# Mutating a helical minibinder against a lysozyme inhibitor

The target was a lysozyme inhibitor from Enterobacterales. Its binding site was a surface of beta strands and adjoining loops, where hydrophobic side chains lay among polar and charged ones.

Target sequence: MKRLLILTLLGFSCVSQAKSVMRCEGDKAVVFDKERATIVYDGRVFENAYQRTLSGMVIISGTDDLGYEGELLFSKVEDVGAWSFNISESDEMTPPEAKTRKTILSIDCTPQ

Starting sequence of the 72-residue binder: MTEKEKRLIEIEKVAEKSKNEFVNEYPITDENIAKYTDEVISEYKDKYDISELLLLYMHLLLLIEAKRRELQ

Computed backbone of the complex, before any changes:
């Protein structure tokens, strides 16, 4: 019992550092796996999900096999940390000019 | 079209307009970016929910960064 609990806690702590699990609108999970560079949402896998920081906003963005982009965002809004997850149109659907990609899903998230 | 879908479309337009106003009026510096983006988010905080505000912020930052790279 105690050995199993210790292994579970250590495994959970390691997974928490390597994986981030978010609870999002609609009781949906978003799972970011930093080691595999993946975001999984509602059975969809977004690969090459690398983190970048831009003016204090954390952006983790990957692409699925159809070219849709999955974006996990974090920033402070009036000194309160907030998380969200977006799905946006693929590069094929977005004009090549410096326009933003059209967002087709945007949901609030909280860390677990 | 739902109200959320209308706001998502509107946010793209707000970000583009805000980027154009910023780059036409201010030097592109980290300090000016931080101040201006905070002002834009504060302006819309009562109109948009959290995911919409983060989306607006991301779009605005990406548009400004694209302009900075173009000018280099």
């Amino acid at each position: 019992m105690k050995r199993l609990l210790i292994l579970t806690l250590l495994g959970f702590s390691c997974v928490s550092q390597a994986k981030s699990v978010m609870r999002c609108e609609g009781d949906k999970a978003v799972v970011f796996d930093k080691e595999r560079a993946t975001i999984v949402y509602d059975g969809r896998v977004f690969e090459n999900a690398y983190q970048r920081t831009l003016s204090g906003m954390v952006i983790i963005s990957g692409t699925d096999d159809l070219g849709y982009e999955g974006e996990l965002l974090f920033s402070k809004v009036e000194d309160v940390g907030a998380w969200s997850f977006n799905i946006s149109e693929s590069d094929e659907m977005t004009p090549p000019e410096a326009k933003t990609r059209k967002t087709i899903l945007s949901i609030d998230c909280t860390p677990q | 079209m739902t109200e959320k879908e209308k706001r998502l479309i509107e946010i793209e337009k707000v970000a583009e307009k805000s980027k154009n106003e910023f780059v036409n009026e201010y030097p592109i510096t980290d300090e000016n970016i931080a101040k201006y983006t905070d002002e834009v988010i504060s302006e819309y905080k009562d109109k948009y929910d959290i995911s919409e505000l983060l989306l607006l912020y991301m779009h605005l930052l990406l548009l400004i960064e694209a302009k900075r790279r173009e000018l280099q």

The starting binder made most of its contacts through helix 3, whose Leu54 and Met58 rested against target Met57 and Leu73, among others. Each mutant was made from, and compared with, the best design up to that point, called the parent sequence. All structures and changes in binding were predicted by computer, and none was measured experimentally.

## L55Q

The L55Q substitution was predicted to reduce affinity for the target sharply. Binder Leu55, in helix 3, had rested against target Thr103, but with glutamine the binder could not be placed reliably. A polar amide was probably a poor substitute for leucine's nonpolar surface.

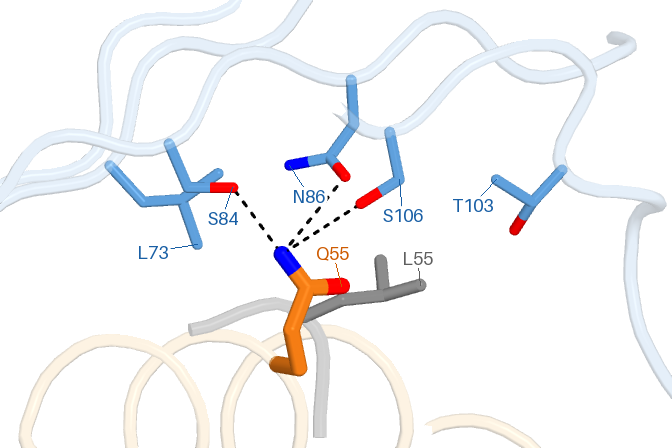
L55Q is shown with the old side chain in gray, the new one in orange, and target residues including Leu73, Thr103 and Ser106 in blue. Only one of the repeated predictions is pictured each time, with dashes for its possible hydrogen bonds; some don't hold up in repeat predictions, and the text doesn't count them.

## L62W

Put simply, L62W left the modelled binder sticking to the target about as before. In helix 3, binder Leu62 had touched target Leu54, and tryptophan also reached target Arg52 and Ile59. Losses elsewhere may have offset this: binder Leu54 left target Ser75, and binder Tyr57 lost its hydrogen bond to the backbone of target Ser55. The mutation was not kept.

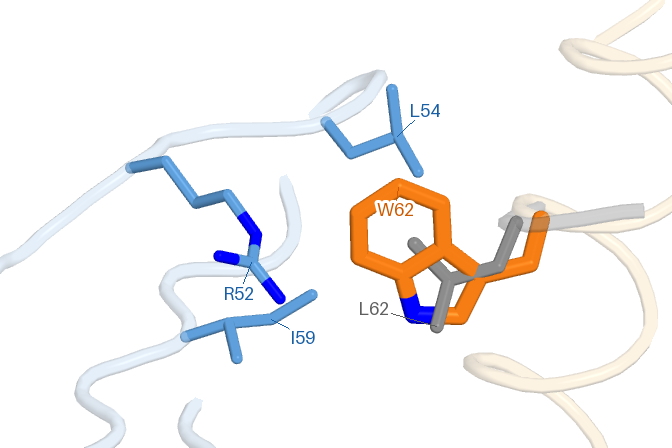
L62W is shown beside target Arg52, Leu54 and Ile59.

## H59Y

All told, the H59Y mutant was expected to bind the target far more weakly. Binder His59, in helix 3, had lain against target Thr100. Tyrosine's larger ring may not have fitted beside that target loop, though the mutant complex was too uncertain to show this.

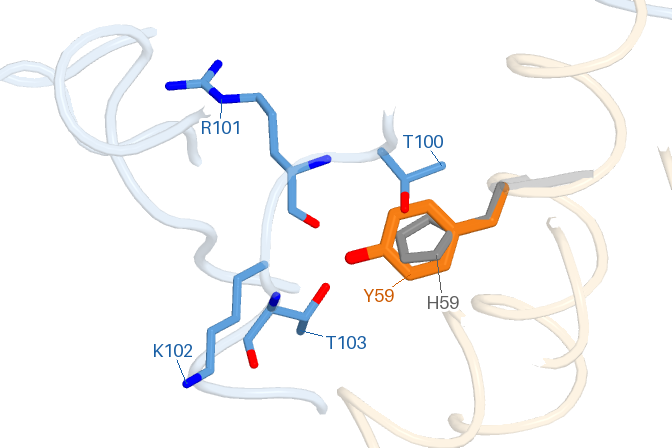
H59Y is overlaid on the parent's pose, near target Thr100, Arg101, Lys102 and Thr103.

## L55W

The L55W substitution greatly reduced predicted affinity. Where binder Leu55 had met target Thr103, tryptophan gave no dependable binding arrangement. Both side chains are hydrophobic, which suggested that size and shape mattered here as well.

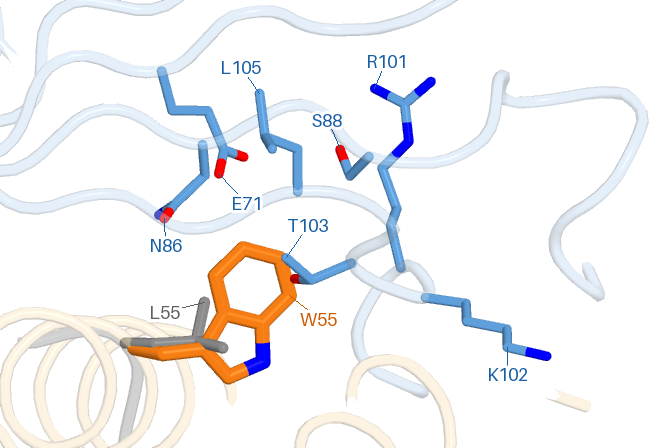
L55W is laid onto the parent's pose, near target Glu71, Asn86, Thr103 and Leu105.

## D49S

Put simply, D49S made the binder stick more tightly in the prediction. Binder Asp49, in the loop before helix 3, had held its negative charge close to target Asp108. The neutral serine only grazed that residue, and relief of the repulsion probably outweighed the loss of a hydrogen bond from binder Ser51 to target Ser106. This mutant became the parent sequence.

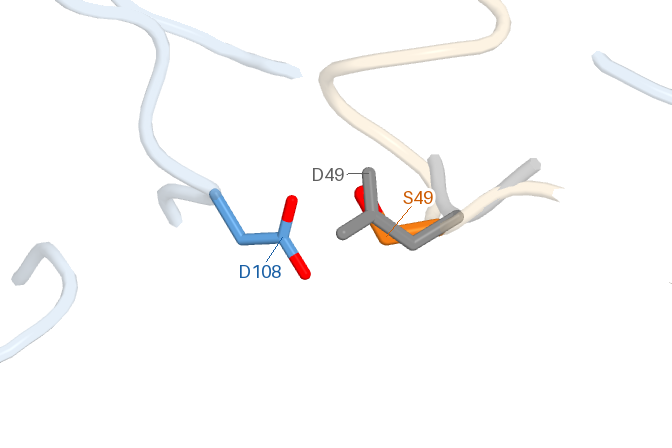
D49S is shown next to target Asp108.

## S51Y

All told, the S51Y mutant was predicted to bind much more weakly than its new parent. Binder Ser51, early in helix 3, had nestled against target Ile107 and Asp108, making side-chain and backbone hydrogen bonds with the aspartate. No credible complex emerged with tyrosine, whose ring was probably too large for so close an approach.

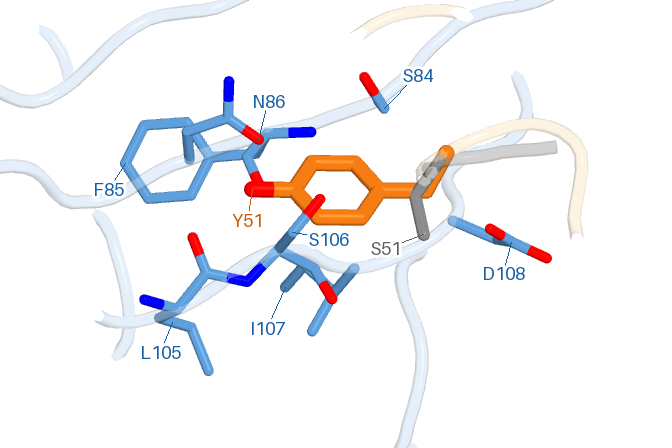
S51Y is superimposed on the parent's pose, near target Ser84, Ser106, Ile107 and Asp108.

## L55K

The L55K substitution severely lowered computed affinity. In place of leucine's contact with target Thr103, lysine formed hydrogen bonds to target Ser84 and Ser106 and a salt bridge with Asp108. The binder shifted and picked up other contacts, including a salt bridge from its Lys4 to target Glu25. However, binder Ser51 lost its contact with target Ile107 and its hydrogen bonds to Asp108. The new interactions apparently could not repay the loss of the original seating.

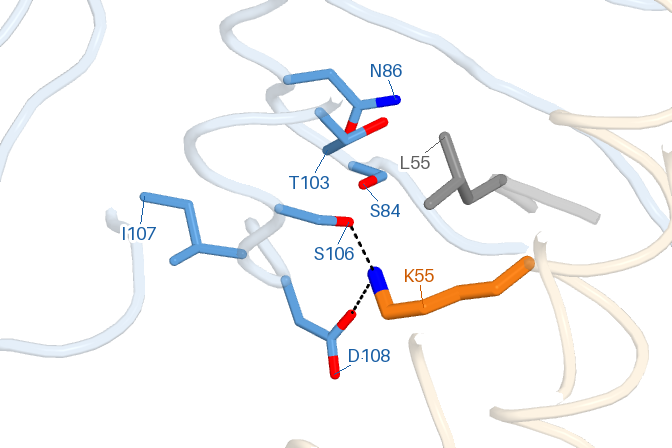
L55K is shown among target Ser84, Thr103, Ser106 and Asp108.

## S51E

Put simply, S51E was expected to make the binder stick far less tightly. Binder Ser51 had been hydrogen-bonded to target Asp108, whereas the mutant had no well-defined position on the target. Glutamate probably brought both excess length and a repelling charge to that spot.

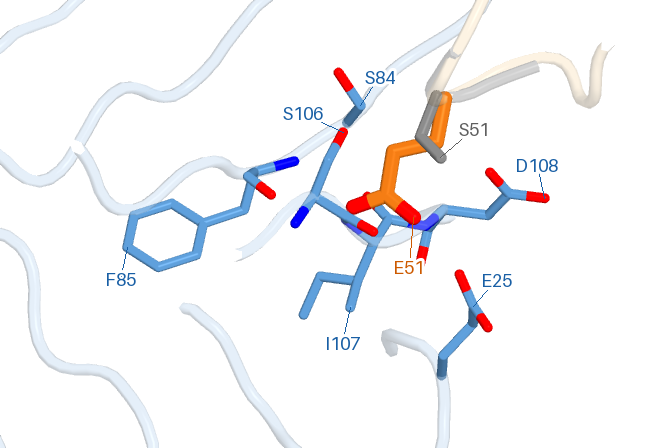
S51E is overlaid on the parent's pose, near target Glu25, Ile107 and Asp108.

## L55Y

All told, the modelled L55Y mutant bound far more weakly. Tyrosine gave up leucine's contact with target Thr103 and merely brushed target Ser106. The binder moved, bringing its Leu53 and Leu54 against target Val77 and its Glu65 against target Leu54. As with lysine, binder Ser51 lost contacts with target Ile107 and Asp108, suggesting that a poor fit at one position could unseat another a helical turn away.

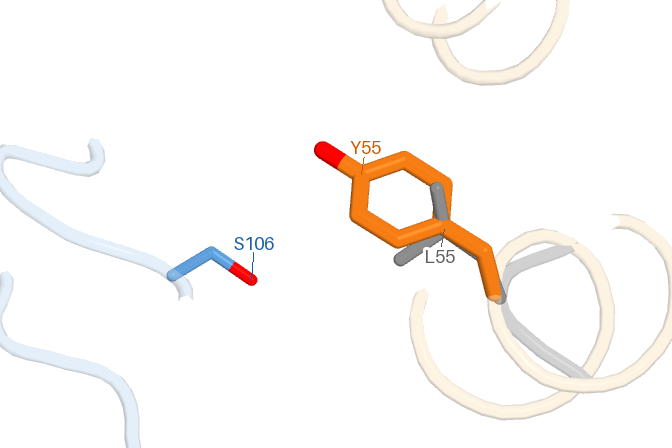
L55Y is shown near target Ser106, with the parent binder laid onto the mutant's pose.

## K45R

The K45R substitution was roughly neutral with respect to predicted affinity. Binder Lys45, in helix 2, had leaned on target Glu78, and arginine kept that contact while adding a salt bridge. Ion pairs accessible to water often contribute little, which may have applied here. The parent sequence kept its lysine.

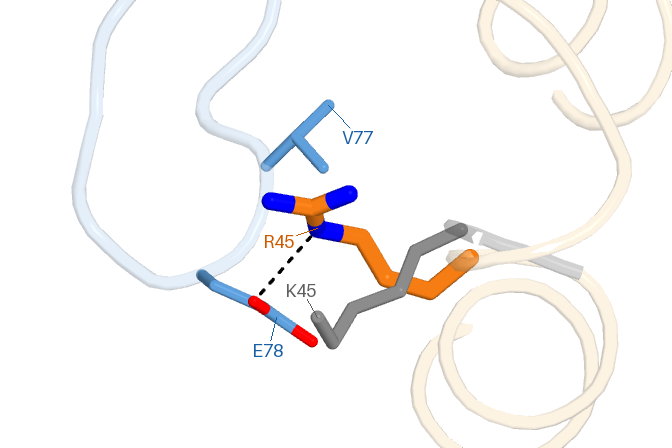
K45R is shown beside target Val77 and Glu78.

## L61N

Put simply, L61N loosened the binder's predicted hold on the target. In helix 3, binder Leu61 had covered target Leu54 and Ser55. Asparagine still touched the former and hydrogen-bonded to the latter. Elsewhere, binder Tyr57 left target Ser75, while binder Lys45 gained a salt bridge with target Glu78. A polar amide was probably a poorer partner for the target's leucine, despite the added bond.

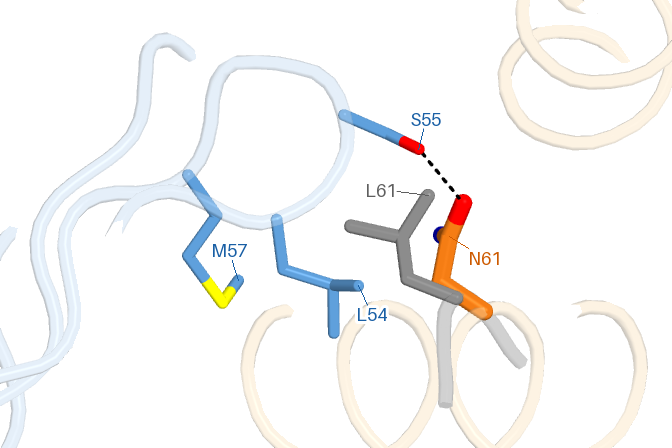
L61N is shown with target Leu54, Ser55 and Met57.

## I50W

All told, the I50W mutant was computed to bind more weakly. Binder Ile50, at the start of helix 3, had touched target Ala82. Tryptophan reached target Val77 as well, and binder Lys45 again formed a salt bridge with target Glu78. These gains did not explain the decline.

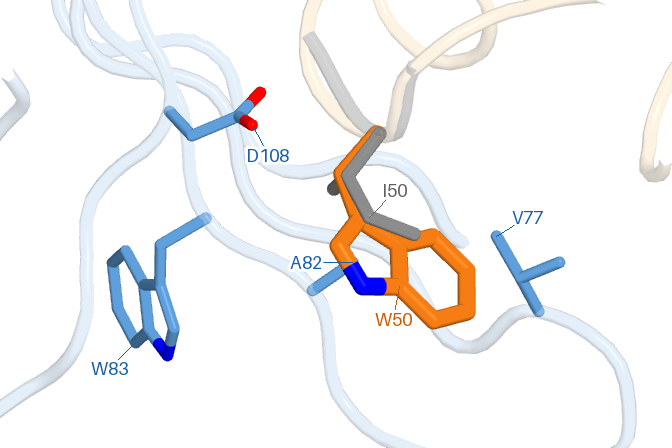
I50W is shown with target Val77, Ala82, Trp83 and Asp108.

## I50Y and L54E

Together, the I50Y and L54E substitutions greatly reduced predicted affinity. Binder Ile50 had met target Ala82, while binder Leu54 had sat among target Met57, Leu73, Ala82, Trp83 and Ser84. The double mutant could not be positioned with confidence. Placing a charge in that largely hydrophobic patch was a plausible cause, but neither mutation was tried alone.

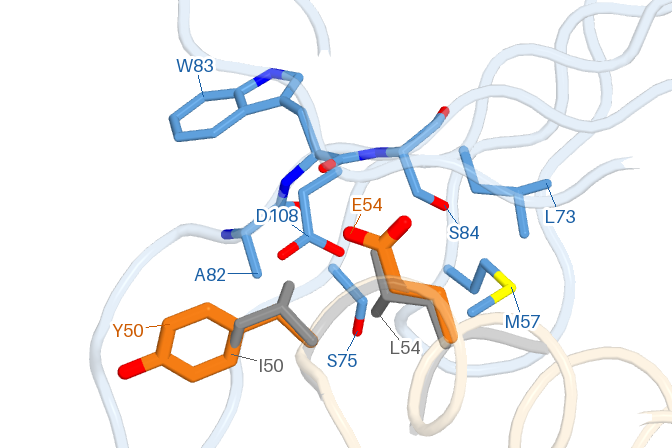
I50Y and L54E are laid onto the parent's pose, near target Met57, Leu73, Ala82 and Trp83.

## L62E

Put simply, L62E was predicted to make the binder stick more tightly. Binder position 62 exchanged leucine's contact with target Leu54 for a salt bridge with target Arg52. Tryptophan had reached the same arginine without benefit, so complementary charge seemed more useful here than added surface. L62E joined D49S in the parent sequence.

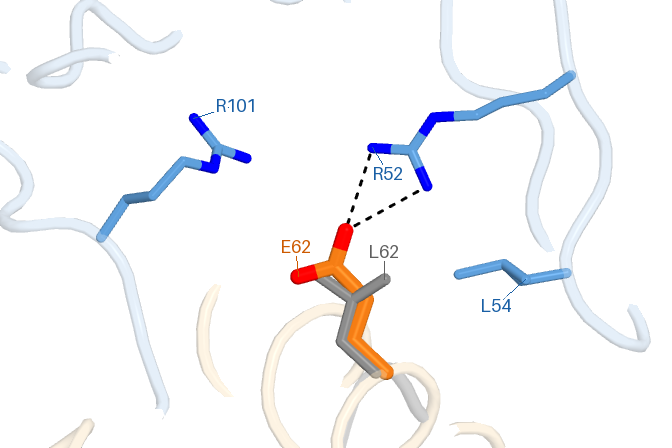
L62E is shown with target Arg52, Leu54 and Arg101.

## S51E and L54K

All told, the mutant carrying S51E and L54K was expected to bind far more weakly. Binder Ser51 had been hydrogen-bonded to target Ser106 and Asp108, and binder Leu54 had occupied the patch around target Leu73. No trustworthy arrangement was found for the mutant. Lysine probably suited that patch poorly, but S51E alone had been very damaging in an earlier parent, so the cost of L54K remained unknown.

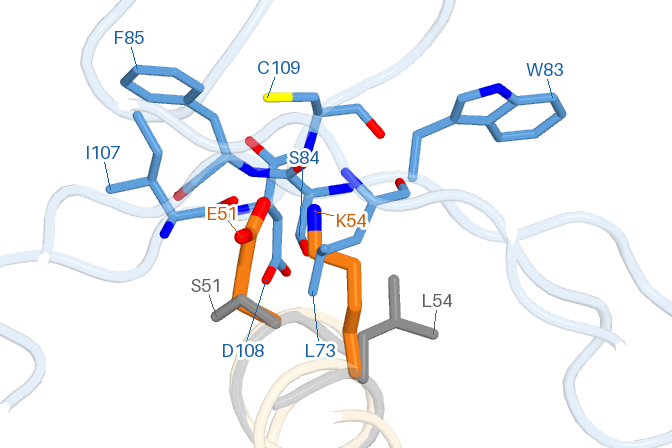
S51E and L54K are overlaid on the parent's pose, near target Leu73, Trp83, Ile107 and Asp108.

## L63H

The L63H substitution reduced modelled affinity for the target. Binder Leu63, in helix 3, had lain against target loop residues Lys99 and Thr100. Histidine kept both contacts, and binder Glu16 gained a salt bridge with target Lys99, so the contacts offered no clear explanation. Leucine may simply have matched the nonpolar parts of those side chains better.

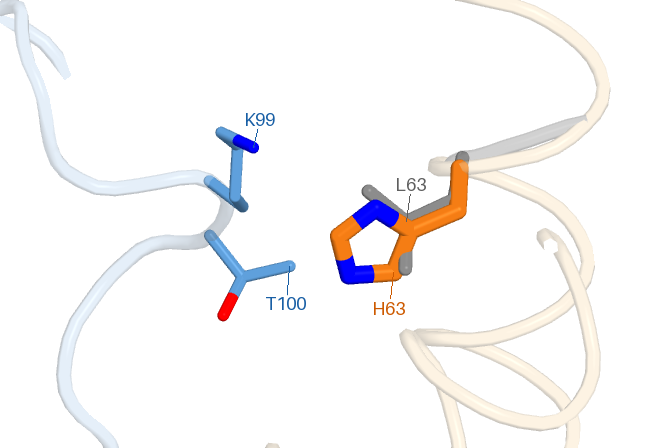
L63H is shown against target Lys99 and Thr100.

## Y57K and H59Q

Put simply, Y57K and H59Q together tightened predicted binding. In helix 3, binder Tyr57 had rested on target Met57 and Ser75, and lysine kept the methionine contact while hydrogen-bonding to the serine. At binder position 59, glutamine traded histidine's contact with target Thr100 for a hydrogen bond to target Thr103. Flexible polar side chains may have reached these partners more easily, though neither mutation could be credited separately. Both were kept.

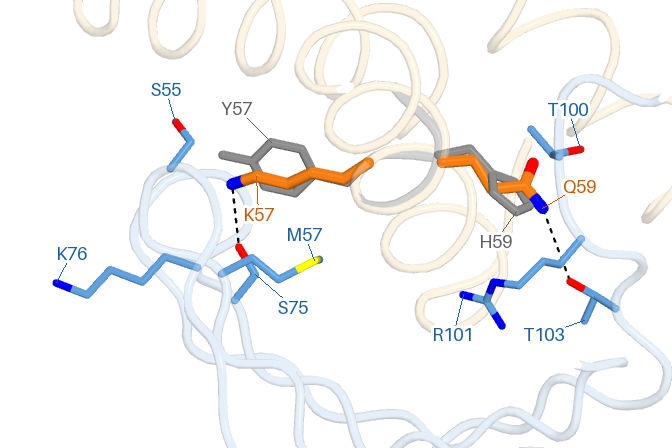
Y57K and H59Q are shown with target Met57, Ser75, Thr100 and Thr103.

## The overall best design

The best design carried D49S, Y57K, H59Q and L62E, and its predicted binding was far better than that of the start.

Final sequence: MTEKEKRLIEIEKVAEKSKNEFVNEYPITDENIAKYTDEVISEYKDKYSISELLLLKMQLLELIEAKRRELQ

Its interface was modelled with confidence and remained centred on helix 3. Binder Glu62 now formed salt bridges with both target Arg52 and Arg101, although it also lay near the like charge of target Glu71. From the other helices, binder Leu8, Glu16 and Lys45 touched target Thr103, Lys99 and Glu78, respectively.

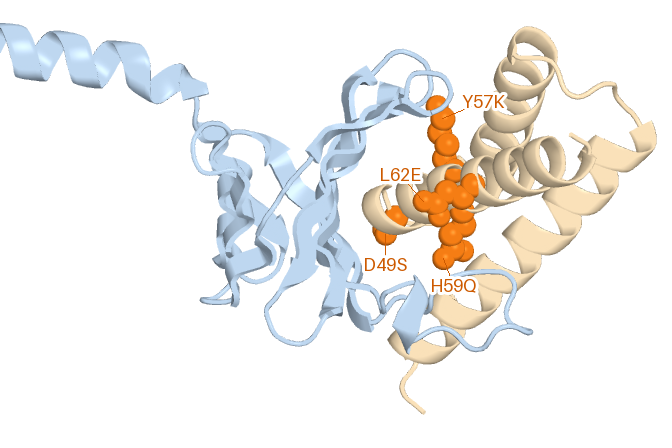
The whole final complex is shown with the target in pale blue, the binder in pale orange, and the side chains changed by D49S, Y57K, H59Q and L62E as orange spheres.

## What this target wanted from a binder

The predictions favored a helix with a hydrophobic centre, in which binder Leu54 and Met58 covered the surface around target Met57 and Leu73. That reading rested mainly on contacts, since Met58 was never varied and binder Leu54 received charges only in double mutants. Leucine was preferred at binder position 55 over every polar, charged or aromatic replacement tried, and at positions 61 and 63 over asparagine and histidine, respectively.

Near target Asp108, the predictions favored small, uncharged side chains, with serine at binder positions 49 and 51. Elsewhere they favored glutamate at binder position 62, facing the target's arginines, and lysine and glutamine together at 57 and 59, within hydrogen-bonding reach of target Ser75 and Thr103.

They disfavored acidic residues beside target Asp108, large aromatic replacements at binder positions 50, 51, 55 and 59, and new contacts gained at the price of pulling binder Ser51 away from the target strand.